Editing a minibinder against recombination protein NinG

The target, NinG from Enterobacterales: MAKPARRKCKICKEWFHPAFSNQWWCCPEHGTQLALERRSKEREKAEKAAEKKRRREEQKQKDKLKIRKLALKPRSYWIKQSQQAVNAFIRERDRDLPCISCGTLTSAQWDAGHYRTTAAAPQLRFDERNIHKQCVVCNQHKSGNLVPYRVELISRIGQEAV

The starting binder, with four helices and 90 residues: NEDDEDVEELKELMASMSPERRSDLMDDLFEELEEVVENPSDGEDGEIAEGLFDILFIYFIAFLKDFSEEERRRYKRSFARIYERFLESQ

Backbone model:
């Protein structure tokens, strides 16, 4: 028969022969002490986790209050800011791409043109795959120029996405 | 100017967050917005709802590449659902 492996007691650090596989203490007194130390460690860990969660929640509430105060700015302000954010995103994403409709590489201004209008597909108003760089002529003067738009859109993102 | 600084400050706030914090904040704000739209309590709720919707959209666009595909799909569904409620409440 194989000899039982010796272990170091976690309390006194002396070698002993365990009677069962999860025995890490050499005597009942050290077993009690080890259990108390583990409970204390677990309590301290739980307290630290609770404090971290509380601080995170407090910071989130501060951020939300700031955001709510800014949400009270006039509707015209946020419409403008949202349009500027979309334009900036599209200019960076599509920086090296031509107008999706007519293919020009030059325009006095670049617009963020929607393939499906909000009226036709409200669920797509905020889908970035529905928005692509267009020259002012195609977007503003050709009502989005949607036939060639669709052709190029399929090329860029695939038929399944359209 | 001062208004442009506010939007940049909002973007910087979001950029300083871990991905987990950004997702948690976005979800919490969408939940708050959905509650306001479903249960308006006073005259300012409509203005707050519209402003909050636009702020969420600005965050979504500014950090689109940083969100996971699942987060993007979840936020798009939320935008569509809330916008539909705006149309119905008119």
């Amino acid at each position: 028969m194989a000899k039982p492996a010796r272990r170091k007691c976690k309390i006194c650090k002396e070698w002993f022969h365990p009677a069962f596989s999860n025995q890490w203490w050499c005597c009942p007194e050290h077993g009690t002490q080890l259990a108390l130390e583990r409970r204390s460690k677990e309590r301290e860990k739980a307290e630290k986790a609770a404090e971290k969660k509380r601080r995170r929640e407090e910071q989130k509430q501060k951020d939300k209050l700031k955001i709510r105060k800014l949400a009270l700015k006039p509707r015209s302000y946020w419409i403008k800011q949202s349009q500027q954010a979309v334009n900036a995103f599209i200019r960076e994403r599509d920086r090296d791409l031509p107008c999706i409709s007519c293919g020009t590489l030059t325009s006095a201004q670049w617009d963020a043109g929607h393939y499906r209008t909000t009226a036709a597909a409200p669920q797509l108003r905020f889908d970035e795959r529905n928005i692509h760089k267009q020259c002012v002529v195609c977007n503003q003067h050709k009502s989005g120029n949607l036939v060639p738009y669709r052709v190029e859109l399929i090329s860029r993102i695939g038929q399944e996405a359209v | 100017n001062e208004d442009d600084e506010d939007v940049e400050e909002l973007k910087e706030l979001m950029a300083s967050m871990s991905p987990e914090r950004r997702s948690d904040l976005m979800d919490d704000l969408f939940e708050e917005l959905e509650e306001v739209v479903e249960n308006p309590s006073d005259g300012e709720d409509g203005e707050i709802a519209e402003g909050l919707f636009d702020i969420l959209f600005i965050y979504f666009i500014a950090f689109l590449k940083d969100f996971s595909e699942e987060e993007r799909r979840r936020y798009k569904r939320s935008f569509a659902r809330i916008y539909e409620r705006f149309l119905e409440s008119q």

The site has a helical stretch where basic residues such as Arg56, Lys60 and Lys64 lead on to the nonpolar Ile67, Leu70 and Trp78, and a patch around Val86, Phe89 and loop residue Phe126. The binder's first two helices mainly face the former, its fourth faces the Phe126 loop, and its third spans both. All structures here are computed, so every effect on binding is a prediction, not a measurement. Each trial edits the parent sequence, meaning the best design so far.

Does p.Phe53Leu, in the third helix, improve binding? Yes, it is predicted to, and the edit is kept. Leucine rests against the target's Phe126 just as phenylalanine did, while the binder's neighboring Asp54 gains a salt bridge to target Arg125. The smaller side chain may let this helix settle closer.

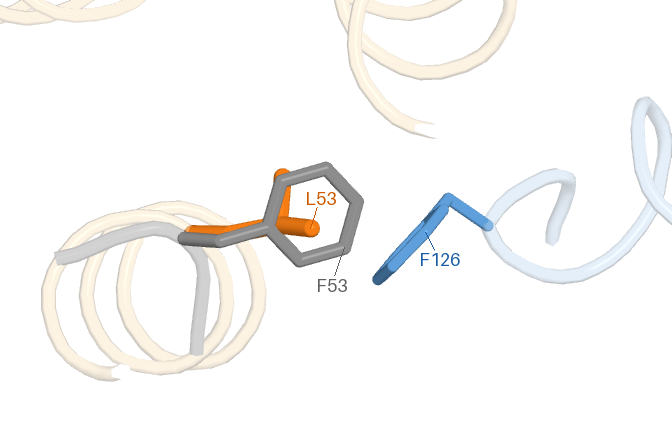
The p.Phe53Leu edit beside target Phe126, with the old side chain gray, the new one orange and target residues blue. Dashes in these pictures mark polar contacts in a single prediction; only those that persist from model to model count as bonds in the text.

Would p.Asp6Ser with p.Arg21Glu compromise the binder's hold? Unlikely; the modeled hold tightens, and both edits join the parent sequence. In the first helix, Asp6 only grazed target Leu70 and Lys73, whereas the small serine nestles against Lys73, Tyr77 and Trp78. In the second, position 21 gives up a salt bridge to target Asp63 and lies loosely by Arg56. An acid may suit that basic stretch, but neither edit can be credited alone.

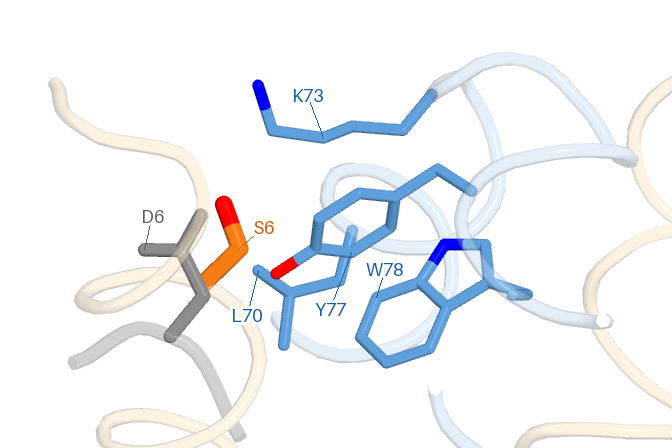
The p.Asp6Ser edit with target Leu70, Lys73, Tyr77 and Trp78.

Does p.Ser6Ala with p.Ile58Arg strengthen or weaken the complex? It weakens it greatly in the prediction, and the pair is dropped. The variant has no reliable placement on the target. Ile58, in the third helix, had been lodged among target Trp78, Gln81, Ser82 and Ala85. Burying a long, charged arginine there seems the likelier problem, though the loss of the Ser6 hydroxyl may contribute.

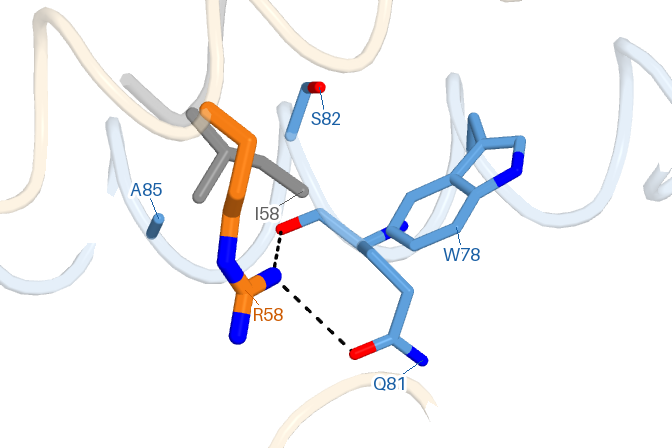
The p.Ile58Arg edit with target Trp78, Gln81, Ser82 and Ala85.

How should p.Lys76Arg, in the fourth helix, rank against the parent sequence? Above it in predicted binding, so it is carried forward. Lysine formed salt bridges with target Asp127 and Glu128. Arginine keeps the Glu128 bridge and lies against Arg129 despite their like charges, perhaps because flat guanidinium groups can stack. Elsewhere, the binder's Glu50 gains a bridge to target Arg125.

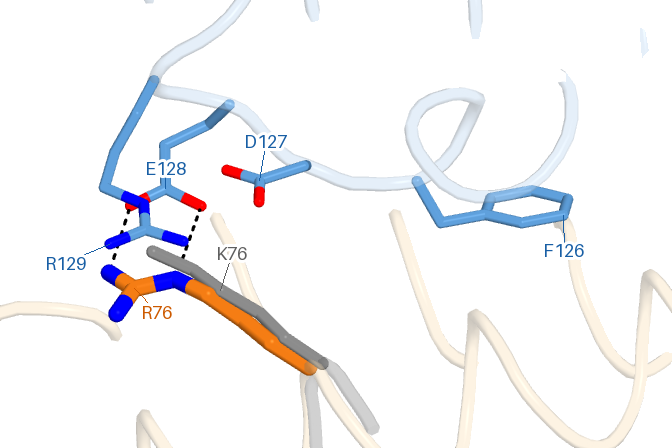
The p.Lys76Arg edit with target Phe126, Asp127, Glu128 and Arg129.

How do p.Glu50Asp and p.Lys65Phe, both in the third helix, affect the binder? It probably underperforms the parent sequence by a wide margin, and neither is kept. Glu50 bridged to target Arg75 and Arg125, but the shorter aspartate holds neither. Position 65 has no lasting contact with the target before or after. The lost bridges look like an explanation, but a paired trial cannot establish that.

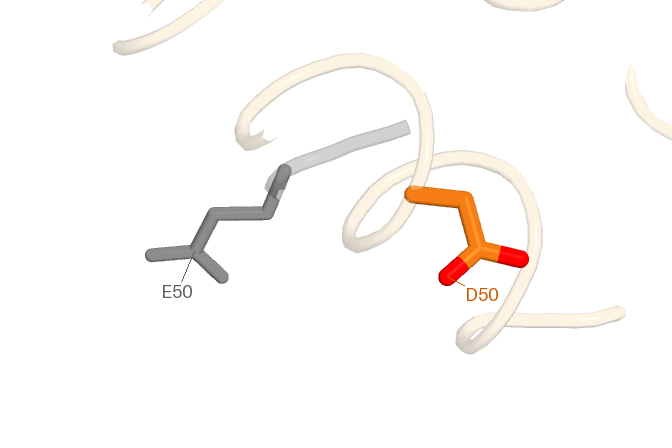
The p.Glu50Asp edit, with the old binder laid onto the new pose and no target residue close enough to draw.

Does p.Leu25Phe with p.Lys65Phe improve binding? No, the prediction is a large regression, and the parent sequence stands. In the second helix, Leu25 lay against target Lys64 and Ile67, while its bulkier replacement meets Asp63 and Ile67. Phe65 now reaches target Phe89, but the binder shifts and its Leu13 loses touch with target Asp63 and Ile67. Suspicion falls on Phe65, which both this variant and the previous one carry.

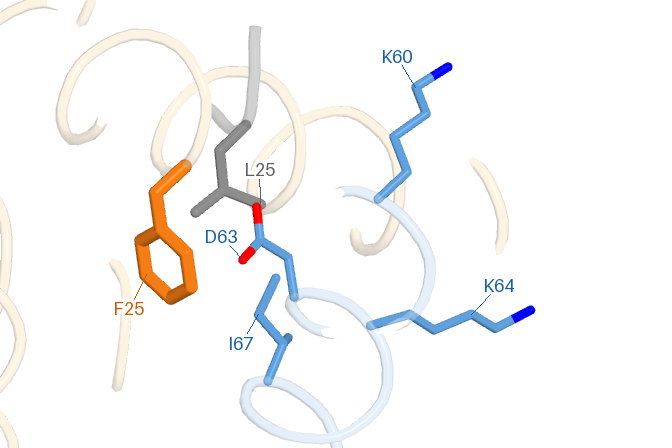
The p.Leu25Phe edit with target Lys60, Asp63, Lys64 and Ile67.

Would p.Phe57Glu with p.Tyr59Lys compromise the hold? Yes, very severely in the model, and both third-helix edits are discarded. No dependable arrangement of the complex emerges. Phe57 covered target Val86 and Phe126, a nonpolar surface that offers little to a carboxylate. Tyr59 made no persistent target contact, although replacing it could disturb the binder's own fold.

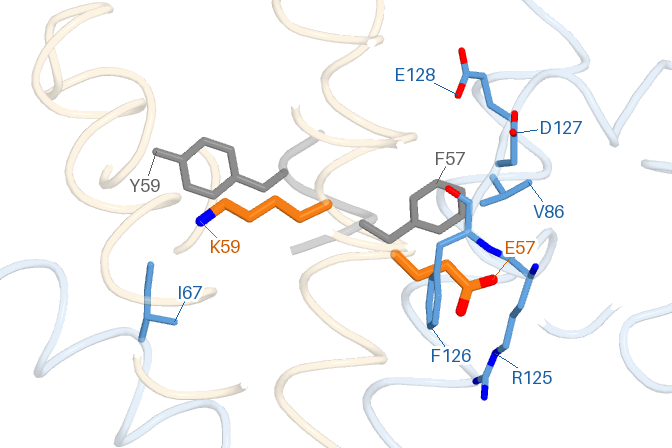
The p.Phe57Glu and p.Tyr59Lys variant laid onto the earlier design's pose, with target Ile67, Val86, Arg125, Phe126, Asp127 and Glu128.

Does p.Glu47Ile strengthen or weaken the complex? Neither, by prediction, so it is not adopted. Near the start of the third helix, Glu47 leaned on target Arg75, while isoleucine merely brushes Ala71. The binder's Glu50 and Tyr83 also lose their polar links to target Arg125, which suggests those links are dispensable.

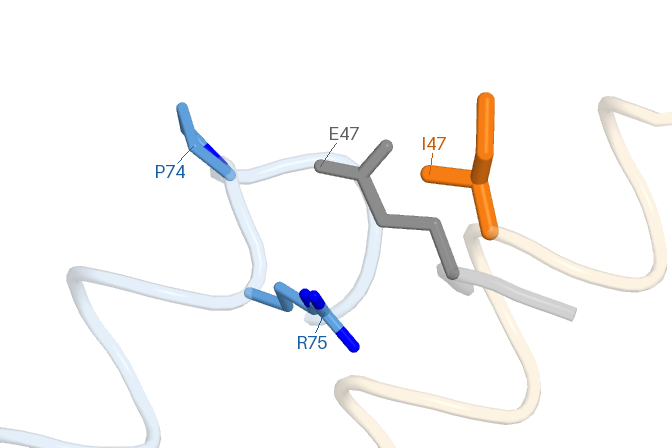
The p.Glu47Ile edit with target Pro74 and Arg75.

How should p.Asp54Asn with p.Ile61Leu rank? About level with the parent sequence in predicted binding, so nothing changes. In the middle of the third helix, asparagine keeps the aspartate's contact with target Trp78 and hydrogen bond to Ser82, but gives up Ile79, Phe126 and the Arg125 salt bridge. Leu61 loses target Ala85 yet still covers Val86 and Phe89, plausibly because it retains isoleucine's size and nonpolar character.

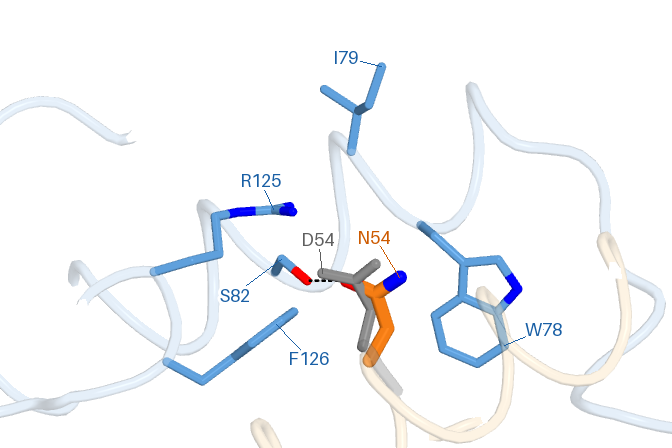
The p.Asp54Asn edit with target Trp78, Ile79, Ser82, Arg125 and Phe126.

What does p.Val7Met, in the first helix, do to the binder? The variant probably matches the parent sequence, and valine stays. Methionine loses contact with target Trp78 but keeps Gln81 and the backbone hydrogen bond to Tyr77. A bond made through the backbone need not depend on the side chain, which may explain the tolerance.

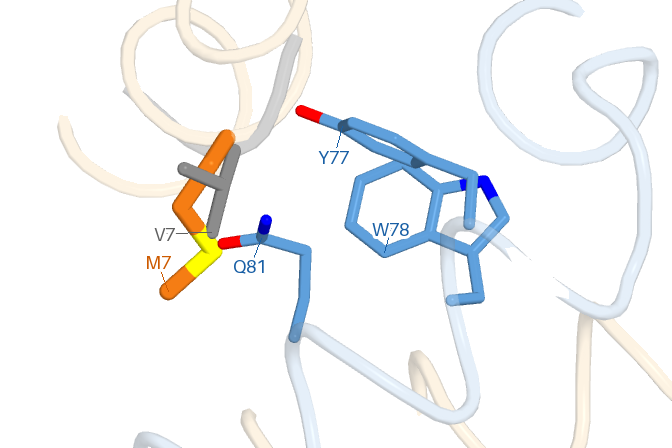
The p.Val7Met edit with target Tyr77, Trp78 and Gln81.

Does p.Lys65Phe alone improve binding? No, it brings a large predicted regression and is rejected. Neither side chain steadily engages the target, yet the binder moves, losing the bond from its Val7 to target Tyr77 and the bridge from its Glu20 to target Arg56. The contacts at position 65 do not explain this; an aromatic ring may favor a different seating. This edit could by itself account for both earlier setbacks that included it.

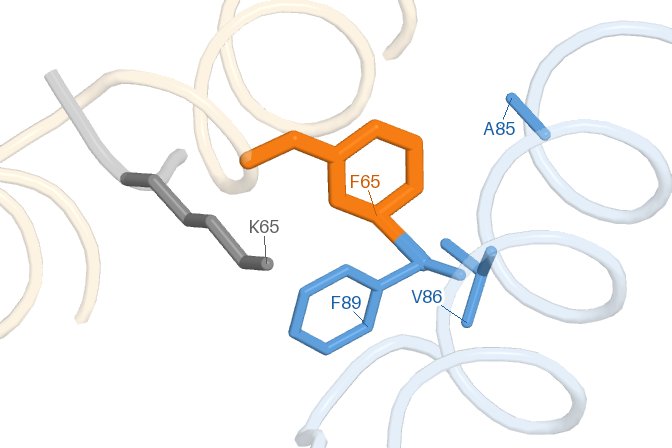
The p.Lys65Phe edit, with the old binder laid onto the new pose, and target Ala85, Val86 and Phe89.

Would p.Ile48Glu compromise the hold? Unlikely; the predicted hold stays about the same, and the edit is left out. Early in the third helix, Ile48 touched target Leu72, and glutamate touches Ala71 instead. Tolerance of a charge suggests that this spot is at the rim of the interface, within reach of water.

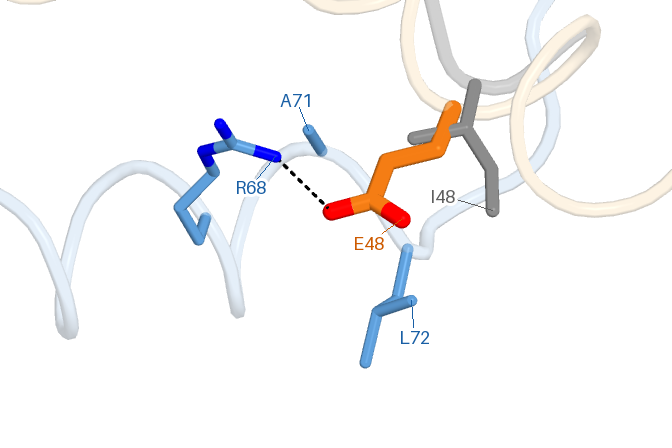
The p.Ile48Glu edit with target Arg68, Ala71 and Leu72.

Does p.Leu10Ala with p.Phe79Trp strengthen or weaken the complex? It is predicted to weaken it sharply, and both are dropped. In the first helix, Leu10 spanned target Leu70 and Trp78, but alanine reaches only Leu70. In the fourth, Phe79 met target Phe126, a contact the larger tryptophan fails to sustain. Too little bulk at one position or too much at the other could be responsible.

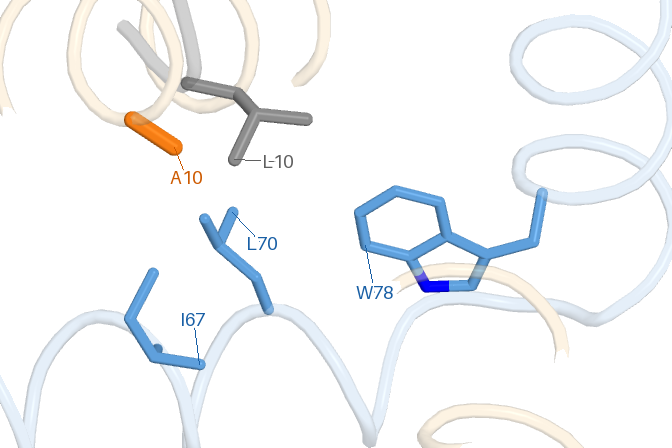
The p.Leu10Ala edit with target Ile67, Leu70 and Trp78.

How should p.Phe79Tyr rank against the parent sequence? Far below it in predicted binding, so phenylalanine remains. Tyrosine keeps target Phe126, adds Pro122, Gln123 and Arg125, and hydrogen-bonds to the Pro122 backbone, so its own contacts do not explain the loss. Far away, the binder's Ser6 leaves target Tyr77 and Trp78, as it did with tryptophan at 79. Enlarging this side chain may alter how the whole binder sits.

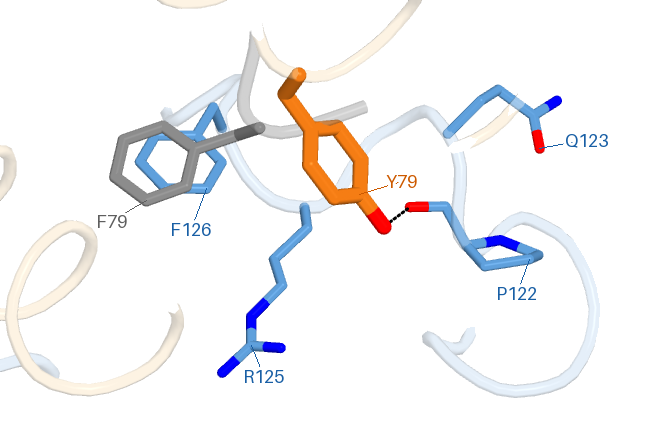
The p.Phe79Tyr edit with target Pro122, Gln123, Arg125 and Phe126.

How does p.Glu50Asp affect the binder on its own? It probably matches the parent sequence, and is not taken up. The shorter acid only skims target Arg75, forfeiting the salt bridges to Arg75 and Arg125. Those bridges appear to add little, which points to p.Lys65Phe as the source of the loss when these edits were paired.

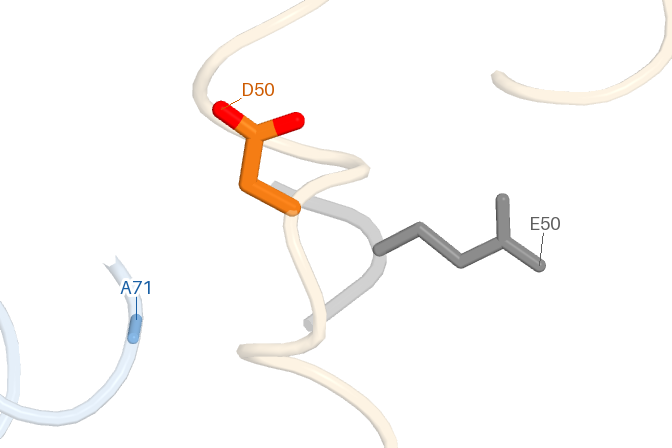
The p.Glu50Asp edit, with the old binder laid onto the new pose, and target Ala71.

Does p.Glu84Phe with p.Leu87Phe improve binding? No; predicted binding is neither better nor worse, and the parent sequence stays. Near the end of the fourth helix, position 84 moves from target Gln123 to Pro122, while position 87 stays on Pro122. Aromatic rings can lie well against proline, but this edge seems to offer little more surface to bury.

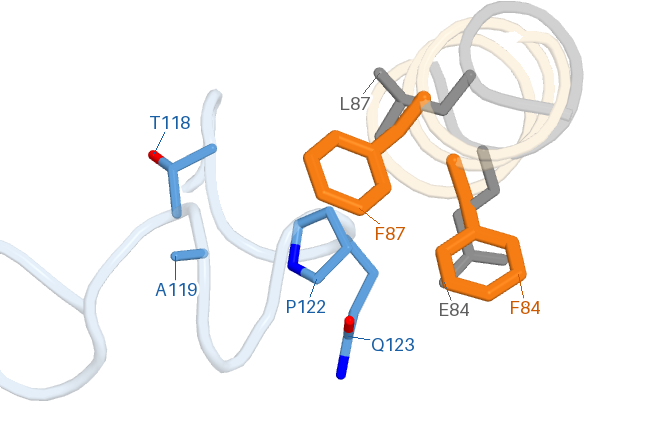
The p.Leu87Phe and p.Glu84Phe edits with target Thr118, Ala119, Pro122 and Gln123.

Would p.Asp4Asn with p.Glu20Lys compromise the hold? Unlikely; the computed hold is much the same, and neither is retained. At the start of the first helix, Asp4 lightly touched target Tyr77, and asparagine is similarly loose by Tyr77 and Gln81. In the second helix, Lys20 loses the glutamate's bridge to target Arg56. The binder's Asp24, which also pairs with Arg56, may make that bridge redundant.

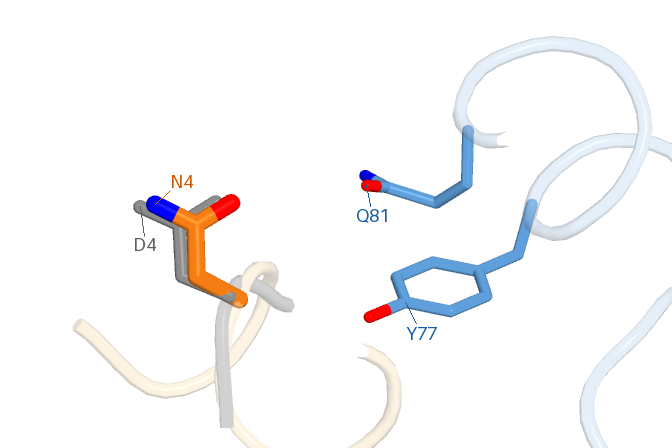
The p.Asp4Asn edit with target Tyr77 and Gln81.

Does p.Asp54Asn alone strengthen or weaken the complex? Neither, in the prediction, so aspartate stays. As before, asparagine lets go of target Ile79, Arg125 and Phe126 while keeping Trp78 and the hydrogen bond to Ser82. A small polar side chain seems sufficient here, with or without a charge.

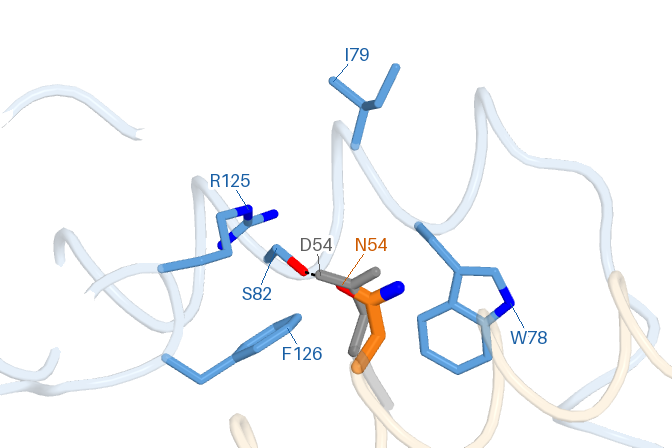
The p.Asp54Asn edit with target Trp78, Ile79, Ser82, Arg125 and Phe126.

The best design overall carries p.Asp6Ser, p.Arg21Glu, p.Lys76Arg and p.Phe53Leu, and is predicted to bind far better than the starting binder, with a confidently modeled interface.

Its sequence: NEDDESVEELKELMASMSPEERSDLMDDLFEELEEVVENPSDGEDGEIAEGLLDILFIYFIAFLKDFSEEERRRYRRSFARIYERFLESQ

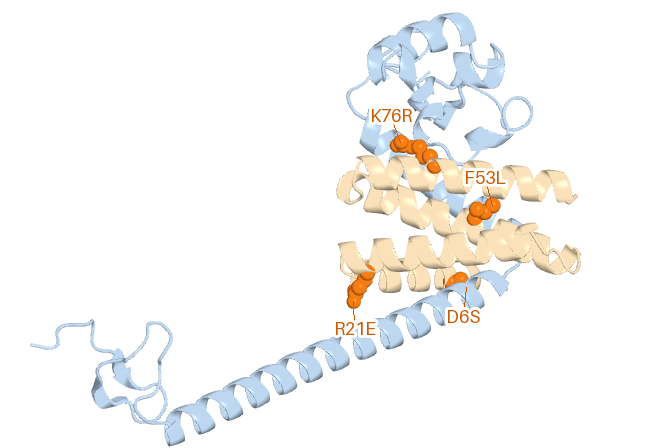
The whole final complex, with the target pale blue, the binder pale orange and side chains that differ from the start as orange spheres.

The predictions favor a nonpolar center on the binder: Leu10 and Ile55 against target Leu70 and Trp78, Ile58 between Trp78 and Ala85, isoleucine or leucine at 61 against Val86 and Phe89, and Leu53, Phe57 and Phe79 around Phe126. Beside it, they favor a small polar residue at binder position 54 facing target Ser82, arginine at 76 facing Glu128, and serine at 6 together with glutamate at 21. The binder's Asp24, Asp28 and Glu32 complement the target's basic stretch, although no trial edits them.

The predictions tolerate the changes tried at binder positions 4, 7, 20, 47, 48, 50, 84 and 87, and several salt bridges prove expendable in the models. They disfavor phenylalanine at 65 and tyrosine at 79. On the weaker evidence of paired edits, they also argue against charge at 57 or 58, alanine at 10 and tryptophan at 79. Overall, they favor a close nonpolar fit that preserves the binder's seating over extra bulk or extra contacts.